A patch of exposed leucines, isoleucines and aromatic rings with charged residues along its rim poses a two-part problem: a binder has to cover the greasy middle closely while giving the polar edge acceptable partners. That was the situation at this site on the late embryogenesis abundant protein LEA-2 subgroup domain-containing protein from Brachyspira.

Target sequence: MKKIIILLMSIFILSCETLQNSARELSRSFIEENKPDITVKSAKLKSITLNDITLECVLDIKNNLSVELPIEKIEIELINTSDKVFSKAYSIESLKIPANETRAKTIIFNAKYFEVYSTALTSLKNRNLKCIVKTYITFTMARMKFRFPYTKEIVFIE

Starting design, a 91-residue minibinder: NSSSDDSSSERRYIRFIWDVFQEEGDFFDRLRRSGRSRREALRAIERLERRLRRKYDREFGRSNRLFRRVFERILRLFRRFVFRVLRRRDQ

Here is the predicted structure of the unmutated complex.
Amino acid sequence: MKKIIILLMSIFILSCETLQNSARELSRSFIEENKPDITVKSAKLKSITLNDITLECVLDIKNNLSVELPIEKIEIELINTSDKVFSKAYSIESLKIPANETRAKTIIFNAKYFEVYSTALTSLKNRNLKCIVKTYITFTMARMKFRFPYTKEIVFIE
Amino acid sequence: NSSSDDSSSERRYIRFIWDVFQEEGDFFDRLRRSGRSRREALRAIERLERRLRRKYDREFGRSNRLFRRVFERILRLFRRFVFRVLRRRDQ
């Protein structure tokens, strides 16, 4: 009698572990299929100082999940038309986006003048700086960490 | 409202500097294709700088010392960039 009870508990424990693993994989797949959408609301030259150029990018981030999206980190790279990174920025300020809603986030970039000359100068036409924004959004959900890449072509204007 | 006037002046300056960068980009593209010697490039850069300084003087005169300092620094840094590129070419 005692050996049968131990066997049944062992089978139950193994079945629970298998069920938990399957549920986690389905949850991961669902979150990946409903990853946030990013659009560029605006991109402009904010200021010019003695040492650098300041660029501003406003991103609209749409939560496609029916639960709150707790964004932990946003990493952004500006890439010129020759595929070289000329500026980086990040935000570690948490951004919690309610279910199915959109929130805007302002990101500030600094680019030193020499970096502009070496990597971005020929991308500047008619007061427009054409480049690629590569964005990584990081969040934790269901005890799993997600980091999604996004690539958009943008134009910074004056 | 001096704040409002400063903002308008700053916007004009930013637009001017965008135009400077565009002219420098066009100049650099022409220079690369031309095969000019370093001496010829120096003369060409000096002509560009004189033209840009005349444009600056027409637009701003002597009214803002910080704007002038930034503009002159931009000219110096572009010259250094061009000659760094030419040095690599000649190696």

All structures and outcomes here were computed, and none was confirmed by experiment.

The starting design used two helices. On helix 1, binder Ile14, Ile17, Trp18 and Phe21 covered a surface that included target Leu45, Ile48, Ile53, Tyr113, Tyr117 and Leu124. At the rim, binder Arg15 and Asp19 formed salt bridges with target Glu158 and Arg127, respectively. Helix 3 ran from the target loop around Leu50 to the target helix carrying Tyr113, Phe114 and Tyr117. A script chose the substitutions, and each variant was built on and compared with the current lead, initially this design.

Our model estimated that F21L with Q22W diminished binding. Binder Phe21 had sat among target Ile53, Tyr113, Tyr117 and Leu124, while binder Gln22 lay against target Lys125 and hydrogen bonded to the backbone of target Arg127. Leucine probably filled less of that hydrophobic space, and a bulky indole cannot easily copy the hydrogen bonding of a flexible amide. The variant had no reliable pose, however, and either substitution could have been responsible. Both were dropped.

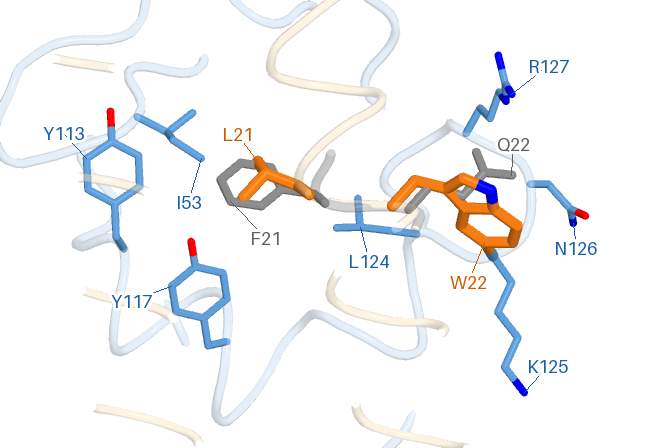
F21L and Q22W near target Ile53, Tyr113, Tyr117, Leu124 and Arg127, with old side chains in gray, new ones in orange and target residues in blue. Each close-up shows one of several predicted models, with close polar atoms joined by dashes; the text follows the consensus of the predictions, so the two can differ.

Compared with the current lead, W18Y was predicted to bind far worse. Binder Trp18, on helix 1, had reached target Leu45, Leu124, Arg127 and Glu158, which lie in widely separated parts of the chain. With tyrosine there, the binder could no longer be placed with confidence. Since this was a lone substitution, it suggested that aromatic character was not enough and that the broad double ring was needed to span those residues. Trp18 stayed.

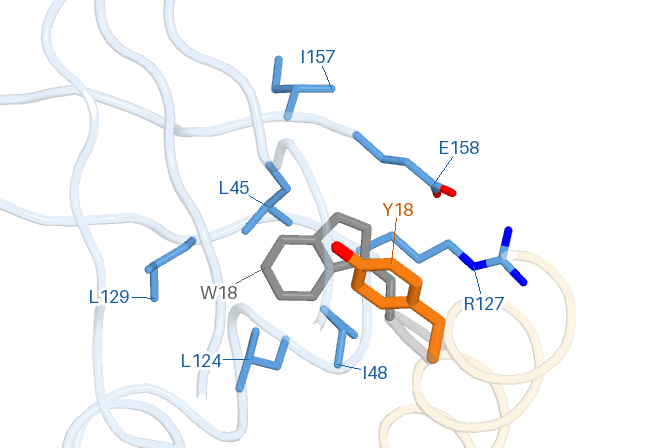
W18Y among target Leu45, Leu124, Arg127, Leu129, Ile157 and Glu158.

The bottom line on I74M with F81P was poorer predicted binding. On helix 3, binder Ile74 had rested on target Tyr113 and made a backbone hydrogen bond to target Tyr117, and binder Phe81 had covered target Phe114, Tyr117 and Ser118. Proline removes that ring and lacks the amide hydrogen a helix normally uses, so it was a natural suspect. Without a trustworthy pose or a separate test of the methionine, that remained an inference. Neither was kept.

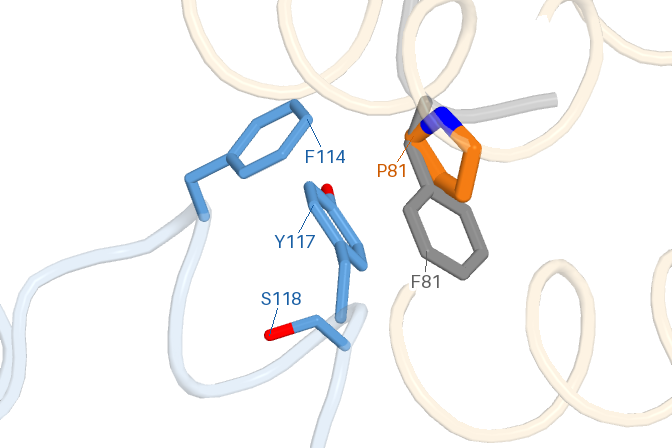
F81P beside target Phe114, Tyr117 and Ser118, with the variant laid onto the earlier design's pose.

By the model's estimate, D29Q left binding about the same. Binder Asp29, on helix 1, had only grazed target Lys125. Glutamine formed a hydrogen bond to the backbone of target Leu121, and binder Gln22 picked up contact with target Leu124. A hydrogen bond at an exposed edge often just replaces one to water, which may explain why the additions earned nothing. The starting design remained the current lead.

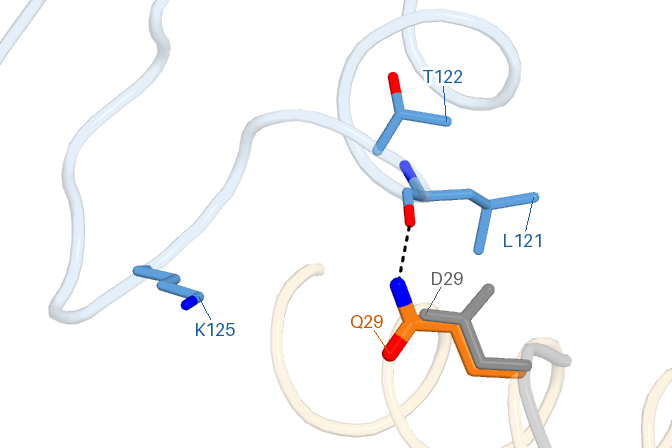
D29Q with target Leu121, Thr122 and Lys125.

Set against the current lead, I17F came out better in the prediction. Binder position 17, on helix 1, lay against target Ile48 both before and after, so the gain did not come from a new partner. A plausible reading is that the larger, flat ring covered the same hydrophobic side chain more fully than isoleucine had. This variant became the current lead, carrying Phe17 forward.

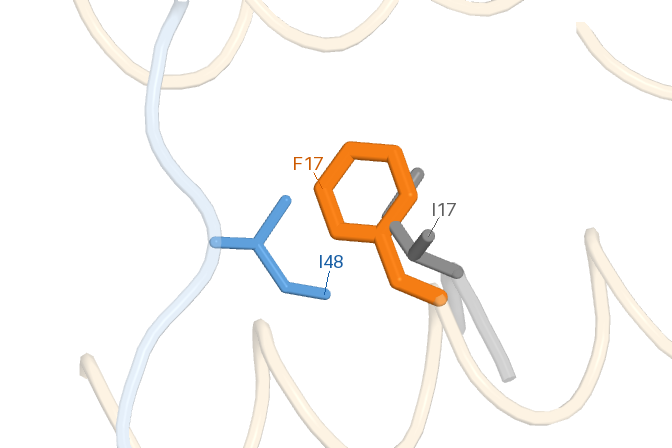
I17F next to target Ile48.

For E10H with E24Y, the verdict was much poorer predicted binding. Both positions were on helix 1. Binder Glu10 had merely brushed target Lys46 and Ser47, whereas binder Glu24 had both touched and hydrogen bonded to target Tyr117. A carboxylate is a good acceptor for a tyrosine hydroxyl, so losing it seemed the likelier cause, although the substitutions were not separated and no dependable pose emerged. The pair was discarded.

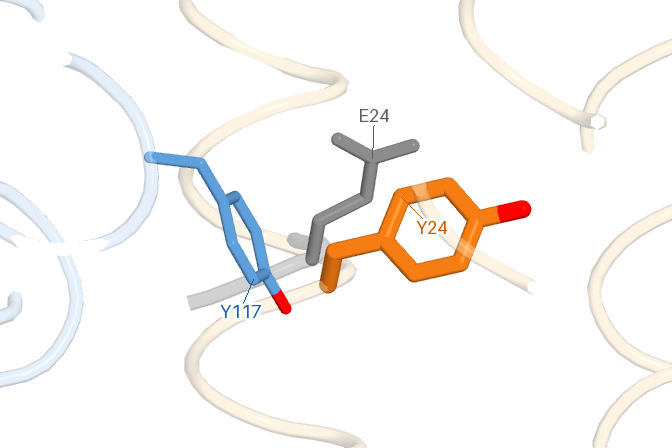
E24Y next to target Tyr117.

Our model estimated that F78H with F81L sharply reduced binding. Both binder phenylalanines had pressed on target Tyr117 from helix 3, with Phe81 also meeting target Phe114 and Ser118. Histidine is smaller and more polar, and leucine lacks a flat face, so together they probably weakened this aromatic cluster. The new arrangement was too uncertain to interpret, and both phenylalanines were retained.

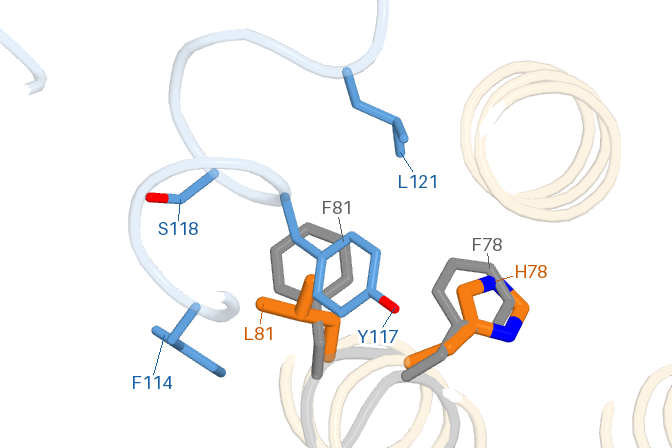
F78H and F81L, overlaid on the earlier design's pose, with target Phe114, Tyr117, Ser118 and Leu121.

Relative to the current lead, R15K with F81M was computed to be far worse. Binder Arg15 had formed a salt bridge with target Glu158 while lying against the like-charged target Arg127. Lysine keeps the charge but loses the flat guanidinium group, and methionine stays hydrophobic but offers no ring to target Phe114 and Tyr117. Shape may therefore have mattered at one or both sites. This seemingly conservative pair gave no convincing pose and was dropped.

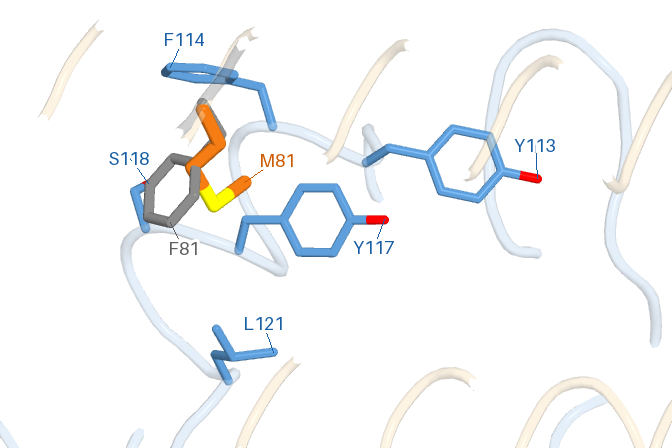
F81M near target Tyr113, Phe114, Tyr117 and Ser118, superimposed on the earlier design's pose.

The bottom line on F17M with F81Q was a large loss in predicted binding. The binder gave up one ring over target Ile48 and another over target Phe114, Tyr117 and Ser118. A polar amide seemed a poor match for the latter, largely aromatic patch, but the complex could not be modelled confidently and the blame could not be divided. The current lead was unchanged.

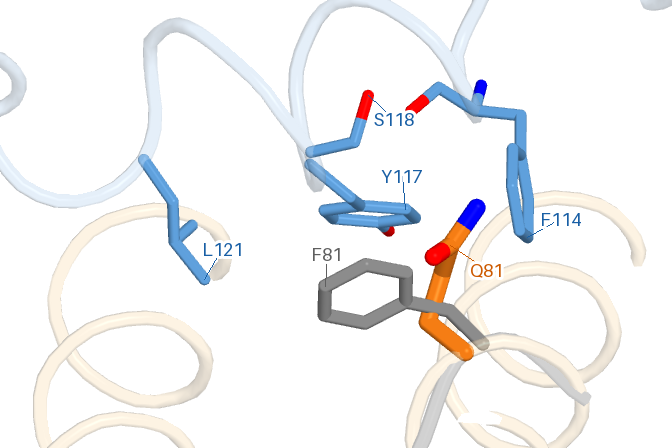
F81Q placed on the earlier design's pose, with target Phe114, Tyr117, Ser118 and Leu121.

The model estimated that F17M with R69H greatly weakened binding. Binder Met17 still touched target Ile48, but His69 on helix 3 hardly reached target Leu50, against which the arginine had rested. Binder Glu24 also lost its packing against target Tyr117. New salt bridges from binder Asp26 and Asp29 to target Lys125 did not rescue the variant, suggesting that exposed charge pairs were a poor trade for close packing. Neither substitution was isolated, and neither was kept.

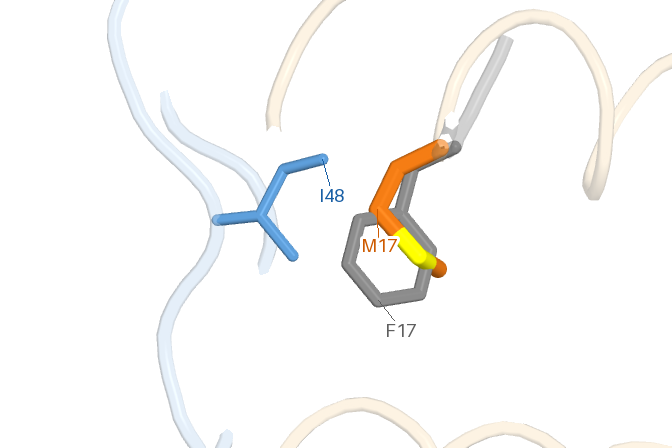
F17M next to target Ile48.

Against the current lead, G25E with D29T was predicted to be far worse. On helix 1, binder Gly25 had made only glancing contact with target Leu121, as had binder Asp29 with target Thr122. Glu25 now leaned on both target residues, while Thr29 had no lasting contact. Meanwhile, binder Trp18 lost target Ile157, binder Phe21 lost target Leu124, and binder Gln22 lost its hydrogen bond to the backbone of target Arg127. One interpretation is that the long, charged glutamate pushed the helix off its seat. The variant was rejected.

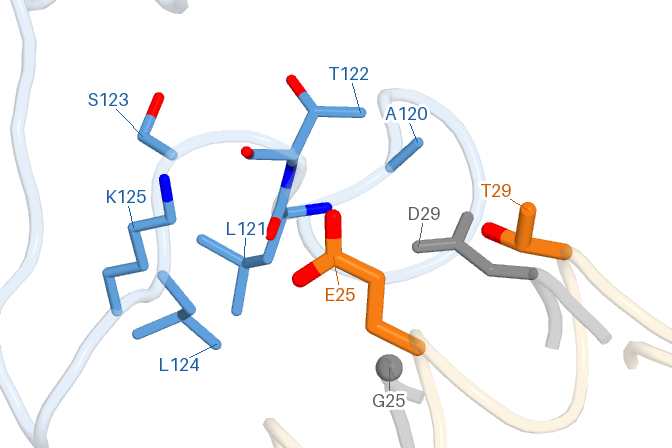
G25E and D29T along the target stretch from Ala120 to Lys125.

For E24K with F28L, the result was much weaker modelled binding. Lysine reversed the charge at binder position 24 and removed the acceptor facing target Tyr117. A turn further along helix 1, leucine replaced a ring that had rested on target Leu121. Either loss could have mattered, and there was no credible pose to help distinguish them. Binder Glu24 and Phe28 stayed.

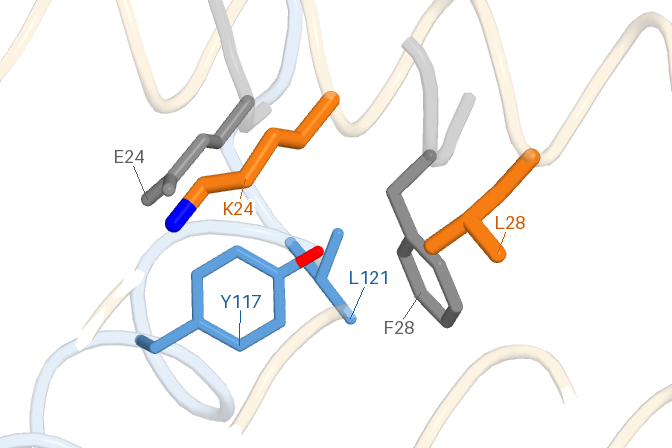
E24K and F28L with target Tyr117 and Leu121.

Our model estimated that V70I with R80Q boosted binding. On helix 3, binder Val70 had contacted target Thr49 and Leu50. Isoleucine kept those partners and, being one carbon larger, also reached target Ile48, the residue under binder Phe17. Binder position 80 had no persistent target contact as either arginine or glutamine. The extra hydrophobic packing was the more visible explanation, although an indirect effect of R80Q could not be excluded. Both substitutions passed into the current lead.

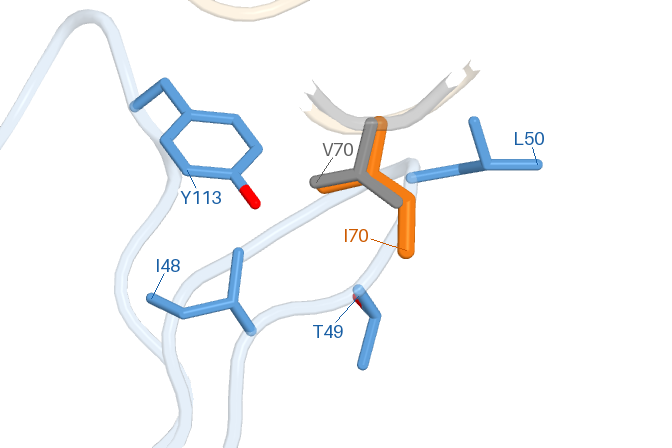
V70I with target Ile48, Thr49, Leu50 and Tyr113.

Compared with that updated lead, S9R with G25A was predicted to bind better. Binder position 9 had no steady partner on the target before or after. Binder Ala25 settled against target Leu121 and Leu124, where glycine had only skimmed Leu121, and binder Gln22 gained packing against target Arg127. A methyl group may have filled a gap that could not comfortably take glutamate, and alanine also favors a helix more than glycine does. Its contribution was not separated from that of S9R, and both were carried forward.

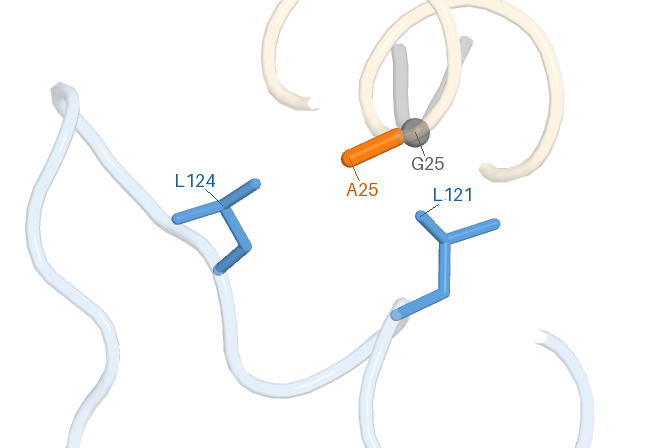
G25A with target Leu121 and Leu124.

The bottom line on W18Y with Q22R was far poorer predicted binding. In the current lead, binder Trp18 was surrounded by target Leu45, Leu124, Leu129, Phe156, Ile157 and Glu158. Binder Gln22 lay along target Leu124, Lys125 and Arg127 and hydrogen bonded to the target backbone at Asn126 and Arg127. Arginine would bring positive charge to an already basic loop, but W18Y alone had been very damaging earlier and might have accounted for the whole loss. No reliable pose was found, and the pair was dropped.

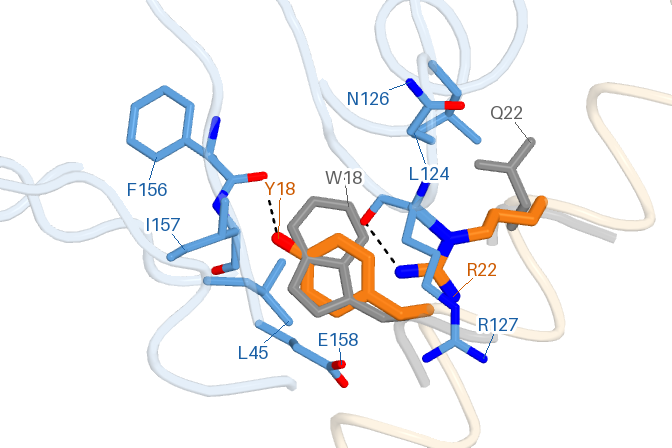
W18Y and Q22R among target Leu45, Leu124, Asn126, Arg127, Phe156 and Glu158.

By the model's estimate, W18Y with Q22E severely diminished binding. Glutamate might seem suited to target Lys125 and Arg127, but it cannot donate a hydrogen bond to the backbone as glutamine can. The pose was again uncertain. Neither charge at binder position 22 rescued Tyr18, which pointed to the missing tryptophan as the shared problem without revealing much about position 22 itself. The current lead stood.

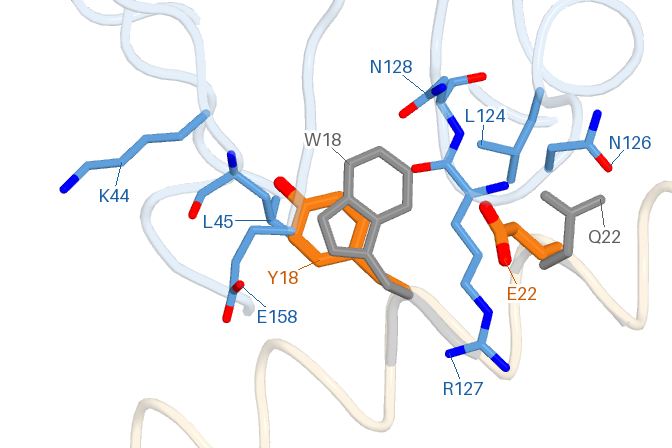
W18Y and Q22E laid onto the earlier design's pose, near target Leu45, Leu124, Asn126, Arg127 and Glu158.

The best design overall carried S9R, I17F, G25A, V70I and R80Q. It had a confidently modelled interface and was predicted to bind far better than the starting design.

Final sequence: NSSSDDSSRERRYIRFFWDVFQEEADFFDRLRRSGRSRREALRAIERLERRLRRKYDREFGRSNRLFRRIFERILRLFRQFVFRVLRRRDQ

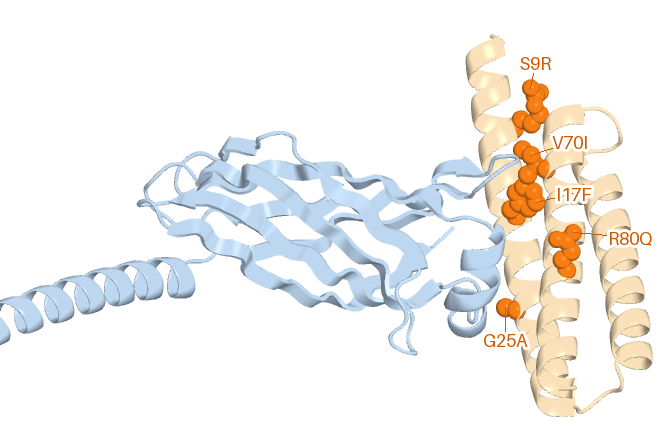
The whole final complex, with the target in pale blue, the binder in pale orange and the side chains that differ from the start as orange spheres.

For this target, the predictions favored an aromatic core with modest additions of hydrophobic bulk. The cleanest evidence was for tryptophan at binder position 18, between target Leu45, Leu124 and the segment around Ile157, and for phenylalanine at binder position 17, over target Ile48. Paired substitutions also supported keeping binder Phe21, Phe78 and Phe81 around target Tyr117, and binder Phe28 on target Leu121. With the same caveat, the predictions favored isoleucine at binder position 70, against the target stretch from Ile48 to Leu50, and a small alanine at binder position 25, against target Leu121 and Leu124.

Around that core, the favored design kept binder Gln22 hydrogen bonded to the target loop backbone, binder Glu24 on target Tyr117 and binder Arg69 along target Leu50, with binder Arg15 and Asp19 paired to target Glu158 and Arg127. The predictions argued against shrinking the aromatic side chains or making them polar, putting proline in helix 3, placing a long charged residue at binder position 25, or counting on new polar contacts at the rim to make up for lost packing.